Client: The target is the bacterial addiction module toxin RelE.

Target sequence: MYQIRYRSSAAKMLQRMPNNIAKTVVRKINQLAENPYAPNNNVTRLTGERGYRLRVGDWRVLYEIHDDTVIIEIVKIGPRGGVYR

Starting nanobody, numbered sequentially along the chain: EVQLQASGGGLVQPGGSLRLSCAASGITSIFLQSSWYRQAPGKQREVVATINSDGKASYQDSVEGRFTISRDMAKNTVYLQMNSLKPEDTAVYFCNAQYLDNGYKEYWGQGTQVTVSS

Co-folded model of the target and the binder:
């Protein structure tokens, strides 16, 4: 099982969104930890090897998988169209 | 500020049982996940068990079936029930917890020694 780590920007976005939405986003992120490579229609591998994108309703989660340390790092969370730097 | 207090370690014979506790105190917000780690002398610290905010647990292969992680949400306490203990389970055990509390925060408890010896 992978450990989940959040960057400060992702954590800040979770605190700004409505509580019920934040709980849903956290729940969907937790599902990645068992096998982040399992088939998932809501996951897209990003061009350029930087990571992955998880869709949760109108929200997008950018994350990276660190297999050597068994960590999934949540890089950024944002609304549809606004998650990219 | 959240503080984690780990307890329940001790000396036990092979085949014995121990229950570790990790009590959180202070102001807590959204619980994200908690884990038990262990570190034997001369070895790297390794994750033993994890429980997330949905109550889903996962285990290192070597302890699966023998250890059970659980959480009492009312007491903000995470437990590790360790059954069928073996000498190779001897280590200092550390609890870890992640909270969303004015930003992402990760907390560590003090180590508690578990010794399995005949």
């Amino acid at each position: 099982m992978y450990q989940i780590r959040y960057r400060s920007s992702a954590a800040k976005m979770l605190q700004r969104m409505p509580n019920n939405i934040a709980k849903t986003v956290v729940r969907k992120i937790n599902q990645l930890a068992e096998n982040p490579y399992a088939p998932n229609n809501n996951v897209t591998r990003l061009t350029g090897e930087r990571g992955y994108r998880l869709r949760v309703g109108d929200w997008r989660v950018l994350y990276e998988i660190h297999d050597d340390t068994v960590i999934i790092e949540i890089v950024k969370i944002g609304p549809r169209g606004g998650v990219y730097r | 500020e959240v503080q984690l207090q780990a307890s329940g370690g001790g000396l036990v014979q092979p085949g014995g049982s121990l229950r570790l506790s990790c009590a959180a105190s202070g102001i807590t917000s959204i619980f994200l996940q908690s884990s038990w780690y262990r570190q034997a002398p001369g070895k790297q610290r390794e994750v033993v068990a994890t429980i997330n905010s949905d109550g889903k647990a996962s285990y290192q292969d070597s302890v699966e079936g023998r250890f059970t992680i659980s959480r009492d949400m009312a007491k903000n306490t995470v437990y590790l029930q360790m059954n069928s203990l073996k000498p190779e389970d001897t280590a200092v055990y550390f609890c870890n917890a992640q909270y969303l509390d004015n930003g992402y925060k990760e907390y560590w408890g003090q180590g508690t020694q578990v010794t399995v010896s005949s």

Consultant: Every structure here, and every gain, loss or lack of change, is a computed estimate rather than a measurement.

Client: What does Ile30Trp do in the nanobody's CDR1?

Consultant: It is predicted to strengthen binding greatly. The starting design cannot be placed reliably on RelE, whereas this variant settles with Trp30 against the target's helical Ala22 and Lys23. The broad indole probably covers the alanine methyl and the lysine's hydrocarbon stem better than isoleucine can. This becomes the current lead.

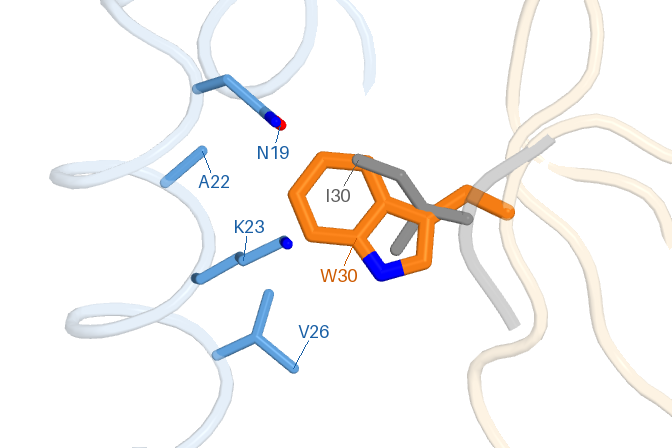
Ile30Trp, with the old side chain in gray, the new one in orange, and target Asn19, Ala22, Lys23 and Val26 in blue. Only one of the repeated predictions is pictured each time, with dashes for its possible hydrogen bonds; the description keeps to bonds found in a majority of the models.

Client: And Leu32Phe, in the same loop?

Consultant: Predicted affinity is far lower than the current lead's. Leu32 rests against target Tyr6 and Val26, and with phenylalanine no dependable binding mode emerges. Both side chains are hydrophobic, so the trouble may be the ring's size and rigidity.

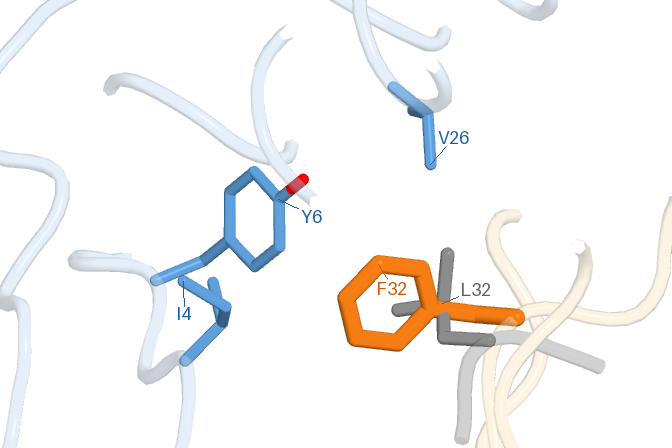
Leu32Phe beside target Ile4, Tyr6 and Val26.

Client: How does Leu32Val compare?

Consultant: It also ranks far worse. Valine only grazes target Tyr6 and loses Val26. Elsewhere, contacts appear with target Asn19 and Gln15, while some with Met1, Ile4 and Arg5 disappear. Taken with the phenylalanine result, this suggests the site suits leucine's particular reach and shape.

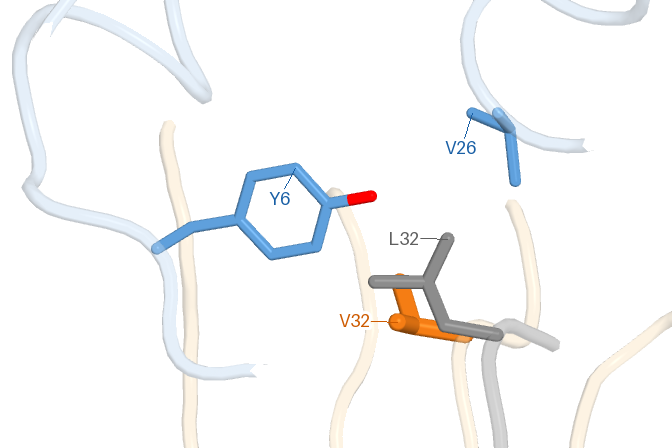
Leu32Val with target Tyr6 and Val26.

Client: What about Ser35Ile + Asp54Gly, spanning CDR1 and CDR2?

Consultant: That variant is expected to be a much weaker binder, and its position on RelE is uncertain. In the current lead, Ser35 hydrogen-bonds to target Gln3, while Asp54 lies against target Arg27 and hydrogen-bonds to Asn30. Neither replacement offers side-chain hydrogen bonding, but their effects cannot be separated.

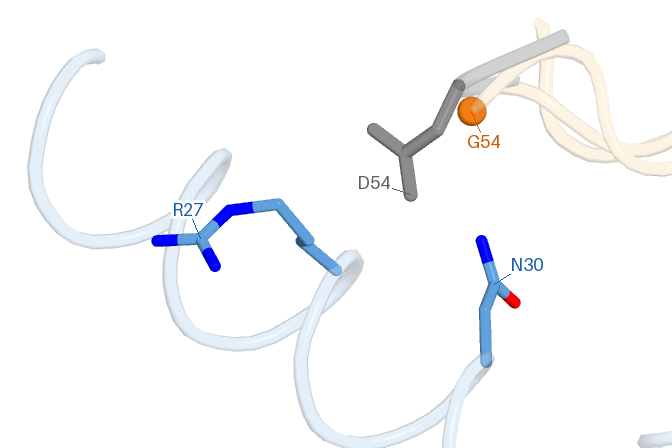
Asp54Gly near target Arg27 and Asn30.

Client: What happens with Trp30Met + Gln33Ile, both in CDR1?

Consultant: The pair is predicted to weaken binding sharply, leaving no well-defined complex. Methionine replaces the ring on target Ala22 and Lys23 with a narrow, flexible chain. The binder's Gln33 only brushes target Gln3, Ile4 and Arg5, so losing tryptophan is a plausible cause, though isoleucine could contribute.

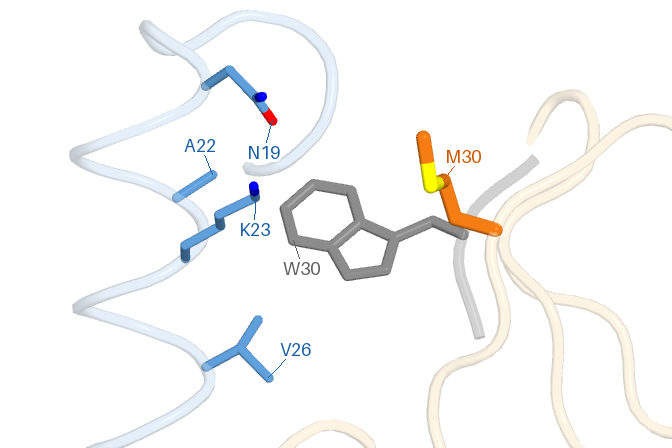
Trp30Met laid onto the earlier design's pose, with target Asn19, Ala22, Lys23 and Val26.

Client: Moving to CDR3, how does Glu106Leu fare?

Consultant: It ranks far worse. Glu106 lies against target Arg5 and forms a salt bridge with it, whereas uncharged leucine hardly meets that arginine. Other contacts shift, including new packing by binder Gln98 on target Arg5, but apparently nothing makes up for the missing charge pair.

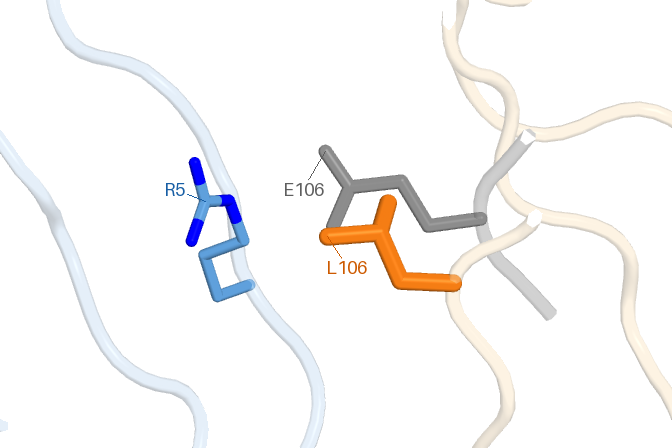
Glu106Leu and target Arg5.

Client: And Tyr104Arg, nearby in CDR3?

Consultant: Predicted affinity is much lower. Arginine still sits against target Arg5 and Tyr6, as tyrosine does, but brings a positive charge close to Arg5, so repulsion is a likely contributor. The backbone hydrogen bond to target Gln15 also moves from binder Gly103 to Leu100.

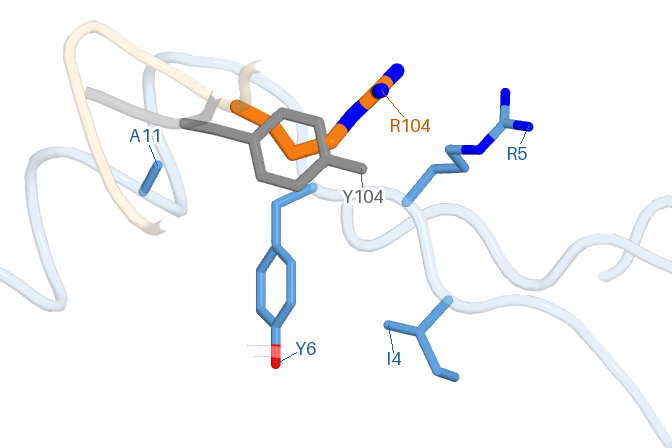
Tyr104Arg among target Ile4, Arg5, Tyr6 and Ala11.

Client: What comes of Trp30Ile + Lys56Arg?

Consultant: This is expected to be a far weaker binder, with no settled placement. It removes the indole from target Ala22 and Lys23 and alters the CDR2 lysine that forms a salt bridge with target Glu34. Arginine keeps the charge, and the starting design with Ile30 is similarly hard to place, which points toward position 30. Arginine's own effect remains unknown.

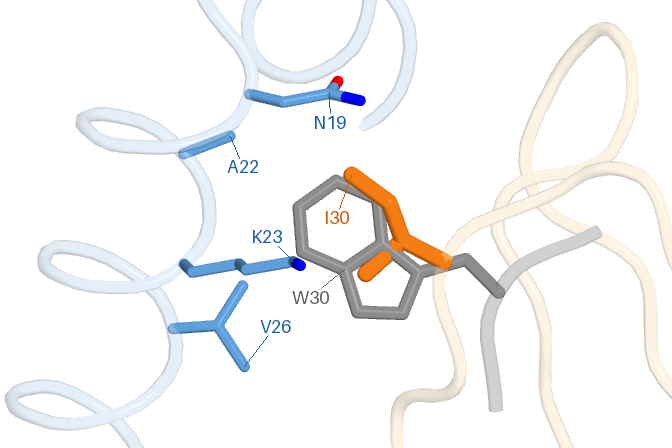
Trp30Ile facing target Asn19, Ala22, Lys23 and Val26.

Client: How about Trp30His + Gln98Tyr?

Consultant: The variant ranks far worse and has no convincing docked arrangement. Histidine offers target Ala22 and Lys23 a smaller, more polar ring. In CDR3, tyrosine replaces the amide that hydrogen-bonds to the backbone of target Ile4. Either substitution, or both, could be responsible.

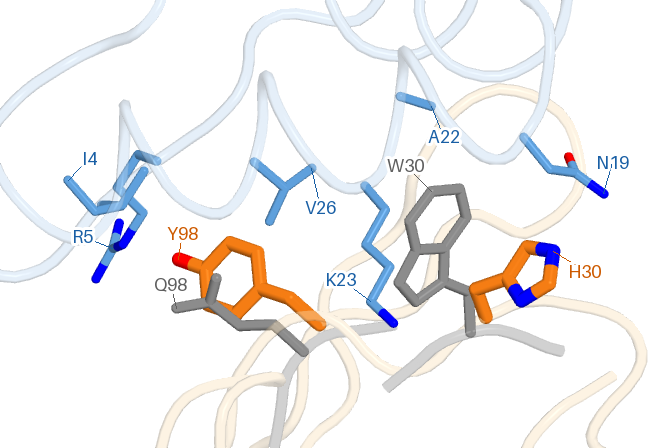
Trp30His + Gln98Tyr, with target Ile4, Arg5, Asn19, Ala22, Lys23 and Val26.

Client: What is the prediction for Leu100Trp in CDR3?

Consultant: It is predicted to weaken binding greatly. Leu100 nestles against Ala11 and Leu14 on a target helix, and with tryptophan the complex becomes poorly defined. The indole may simply be too bulky for this small hydrophobic patch.

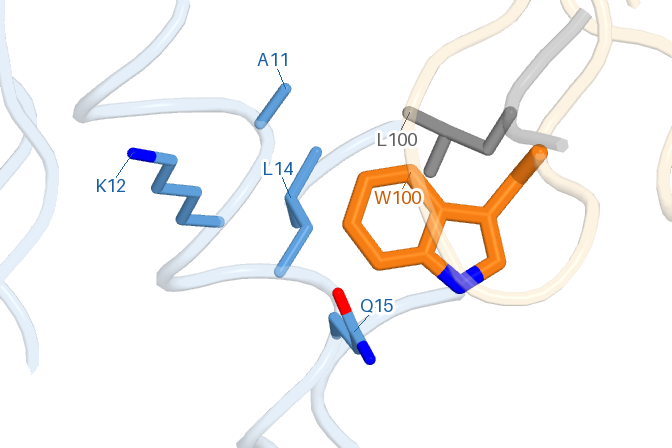
Leu100Trp alongside target Ala11, Lys12, Leu14 and Gln15.

Client: Where does Tyr104Lys stand?

Consultant: It ranks worse than the current lead, though the drop is smaller than with arginine. Lysine keeps contact with target Tyr6 but leaves Arg5, and binder Gly103 loses its backbone hydrogen bond to target Gln15. In this setting, a neutral aromatic ring seems a better neighbor for Arg5 than either positive side chain.

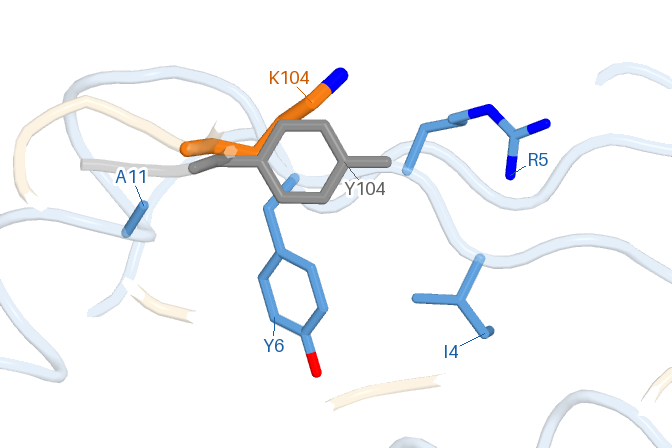
Tyr104Lys with target Ile4, Arg5, Tyr6 and Ala11.

Client: And Glu106Tyr?

Consultant: Predicted affinity is far lower. Tyrosine still lies against target Arg5 and even hydrogen-bonds to it, but the salt bridge is gone, and binder Val47 loses contact with target Met1. A neutral hydrogen bond appears to be a poor replacement for an opposite charge.

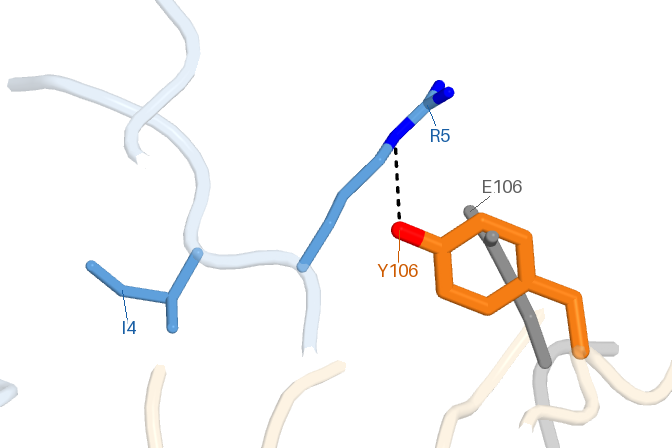
Glu106Tyr near target Ile4 and Arg5.

Client: What does Glu106Trp give?

Consultant: It is expected to be a much weaker binder, and it cannot be positioned with any certainty. Like leucine and tyrosine, tryptophan offers target Arg5 no negative charge. That such different shapes all fare badly suggests charge is what this position needs.

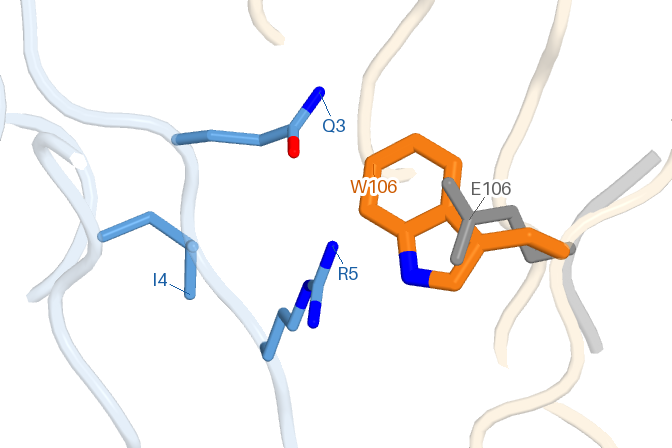
Glu106Trp beside target Gln3, Ile4 and Arg5.

Client: How does Asp101Ser in CDR3 turn out?

Consultant: Predicted affinity is essentially unchanged. Asp101 only skims target Gln15, while Ser101 hydrogen-bonds to it through the binder's backbone. That bond brings no evident gain, and the acidic side chain seems to matter little. The substitution is not carried forward.

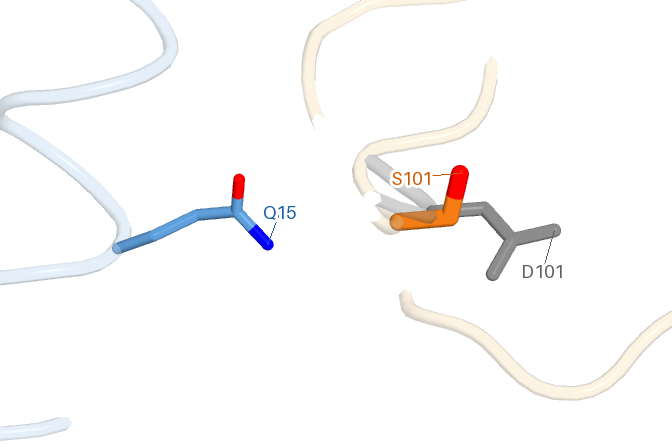
Asp101Ser and target Gln15.

Client: What about Asp54Gln in CDR2?

Consultant: It is predicted to strengthen binding, and it joins Trp30 in the current lead. Glutamine lies against target Arg27 and hydrogen-bonds to Asn30, just as aspartate does, while binder Lys56 loses its packing against target Glu34. These contacts do not explain the gain, although they suggest a negative charge is unnecessary beside Arg27.

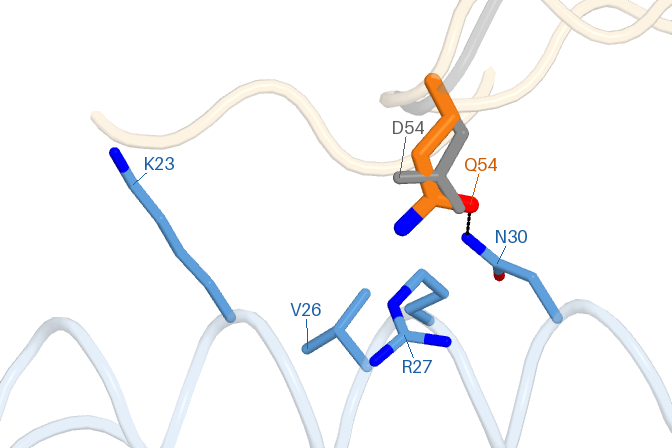
Asp54Gln with target Lys23, Val26, Arg27 and Asn30.

Client: On that background, what does Tyr104Lys + Lys105Arg do in CDR3?

Consultant: The variant ranks better, and both substitutions enter the current lead. Position 104 gives up target Arg5 and Tyr6 and has no lasting contact. Position 105 does the reverse: where lysine has no consistent partner, arginine hydrogen-bonds to the backbone of target Tyr6 and rests against Ser8 and Ala11.

Binder Gln33 also gains a hydrogen bond to the backbone of target Ile4. Target Gln15 now bonds to the binder's Asn102 and Leu100 backbone in place of Gly103. Since Tyr104Lys alone ranks worse on the earlier background, arginine is the likelier source of the gain.

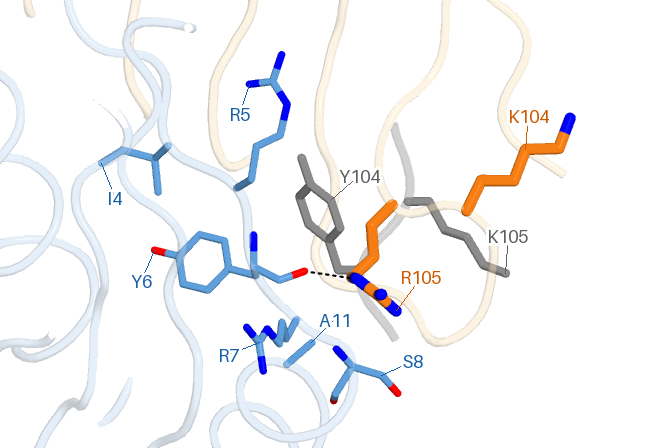
Tyr104Lys + Lys105Arg along target Ile4, Arg5, Tyr6, Arg7, Ser8 and Ala11.

Client: And Arg105Lys, with Lys104 left in place?

Consultant: Predicted affinity is far lower. Lysine makes only glancing contact with target Tyr6, Arg7 and Ser8, and the bond to the Tyr6 backbone disappears. So do the bonds from binder Gln33 to target Ile4 and from binder Asn102 to target Gln15. This isolates Arg105: the charge is unchanged, so its flat guanidinium group, rich in hydrogen-bond donors, probably makes the difference.

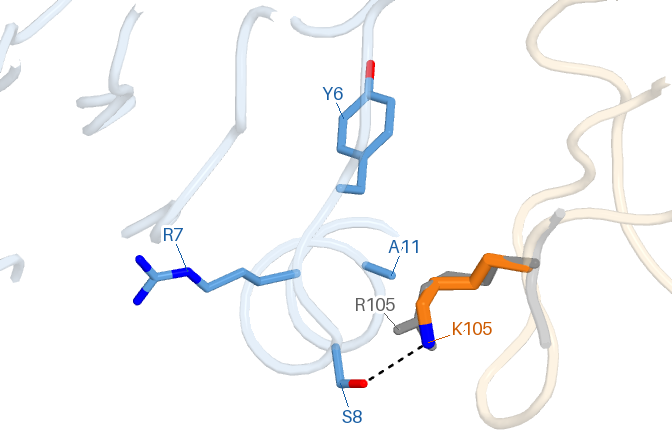
Arg105Lys near target Tyr6, Arg7, Ser8 and Ala11.

Client: What is the effect of Leu100Glu?

Consultant: It is predicted to weaken binding severely, with no trustworthy placement on RelE. In the current lead, Leu100 contacts target Ala11, Leu14 and Gln15, and its backbone hydrogen-bonds to Gln15. Glutamate would put a charge against a largely nonpolar patch, probably shedding water without gaining a partner.

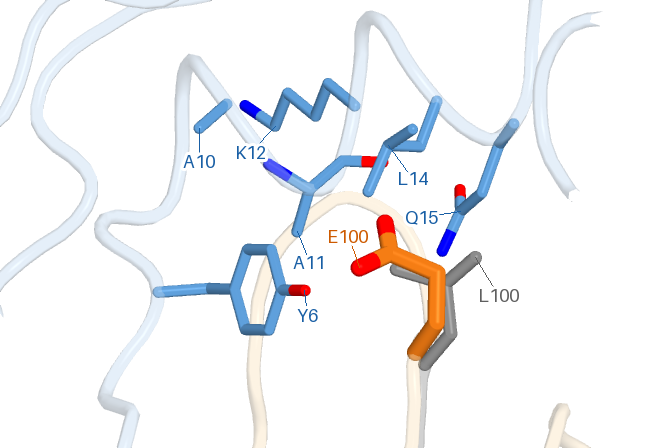
Leu100Glu laid onto the earlier design's pose, with target residues including Ala11, Lys12, Leu14 and Gln15.

Client: Which design is best overall?

Consultant: The one carrying Ile30Trp + Asp54Gln + Tyr104Lys + Lys105Arg. It is expected to be a far stronger binder than the start, and its interface is modelled with confidence.

Final sequence: EVQLQASGGGLVQPGGSLRLSCAASGITSWFLQSSWYRQAPGKQREVVATINSQGKASYQDSVEGRFTISRDMAKNTVYLQMNSLKPEDTAVYFCNAQYLDNGKREYWGQGTQVTVSS

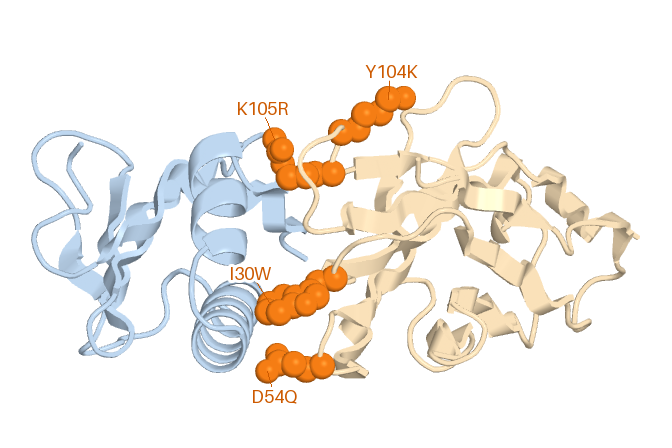
The whole final complex, with the target in pale blue, the binder in pale orange, and side chains that differ from the start as orange spheres.

Client: So what does this target want from a binder?

Consultant: The predictions favor hydrophobic side chains matched in size to each patch: tryptophan at binder position 30 over target Asn19, Ala22 and Lys23, leucine at 32 against Tyr6 and Val26, and leucine at 100 against Ala11, Leu14 and Gln15. Along the target's N-terminal strand, they favor arginine at binder position 105 to reach the Tyr6 backbone and glutamate at 106 to pair with Arg5. In CDR2, glutamine is preferred to aspartate at 54, beside target Arg27 and Asn30.

Polar contacts complete the modelled interface, although no variant isolates their value. Binder Gln33, Ser35 and Thr50 hydrogen-bond to target Gln3, binder Gln33 and Gln98 reach the backbone of target Ile4, and binder Lys56 pairs with target Glu34. Binder position 101 tolerates serine.

In the binder, the predictions argue against giving up Trp30, enlarging or shortening Leu32, putting bulk or negative charge at 100, removing the acid at 106, or treating lysine as equivalent to Arg105. A positive residue at 104 is disfavored on its own, and lysine there is carried forward only alongside Arg105.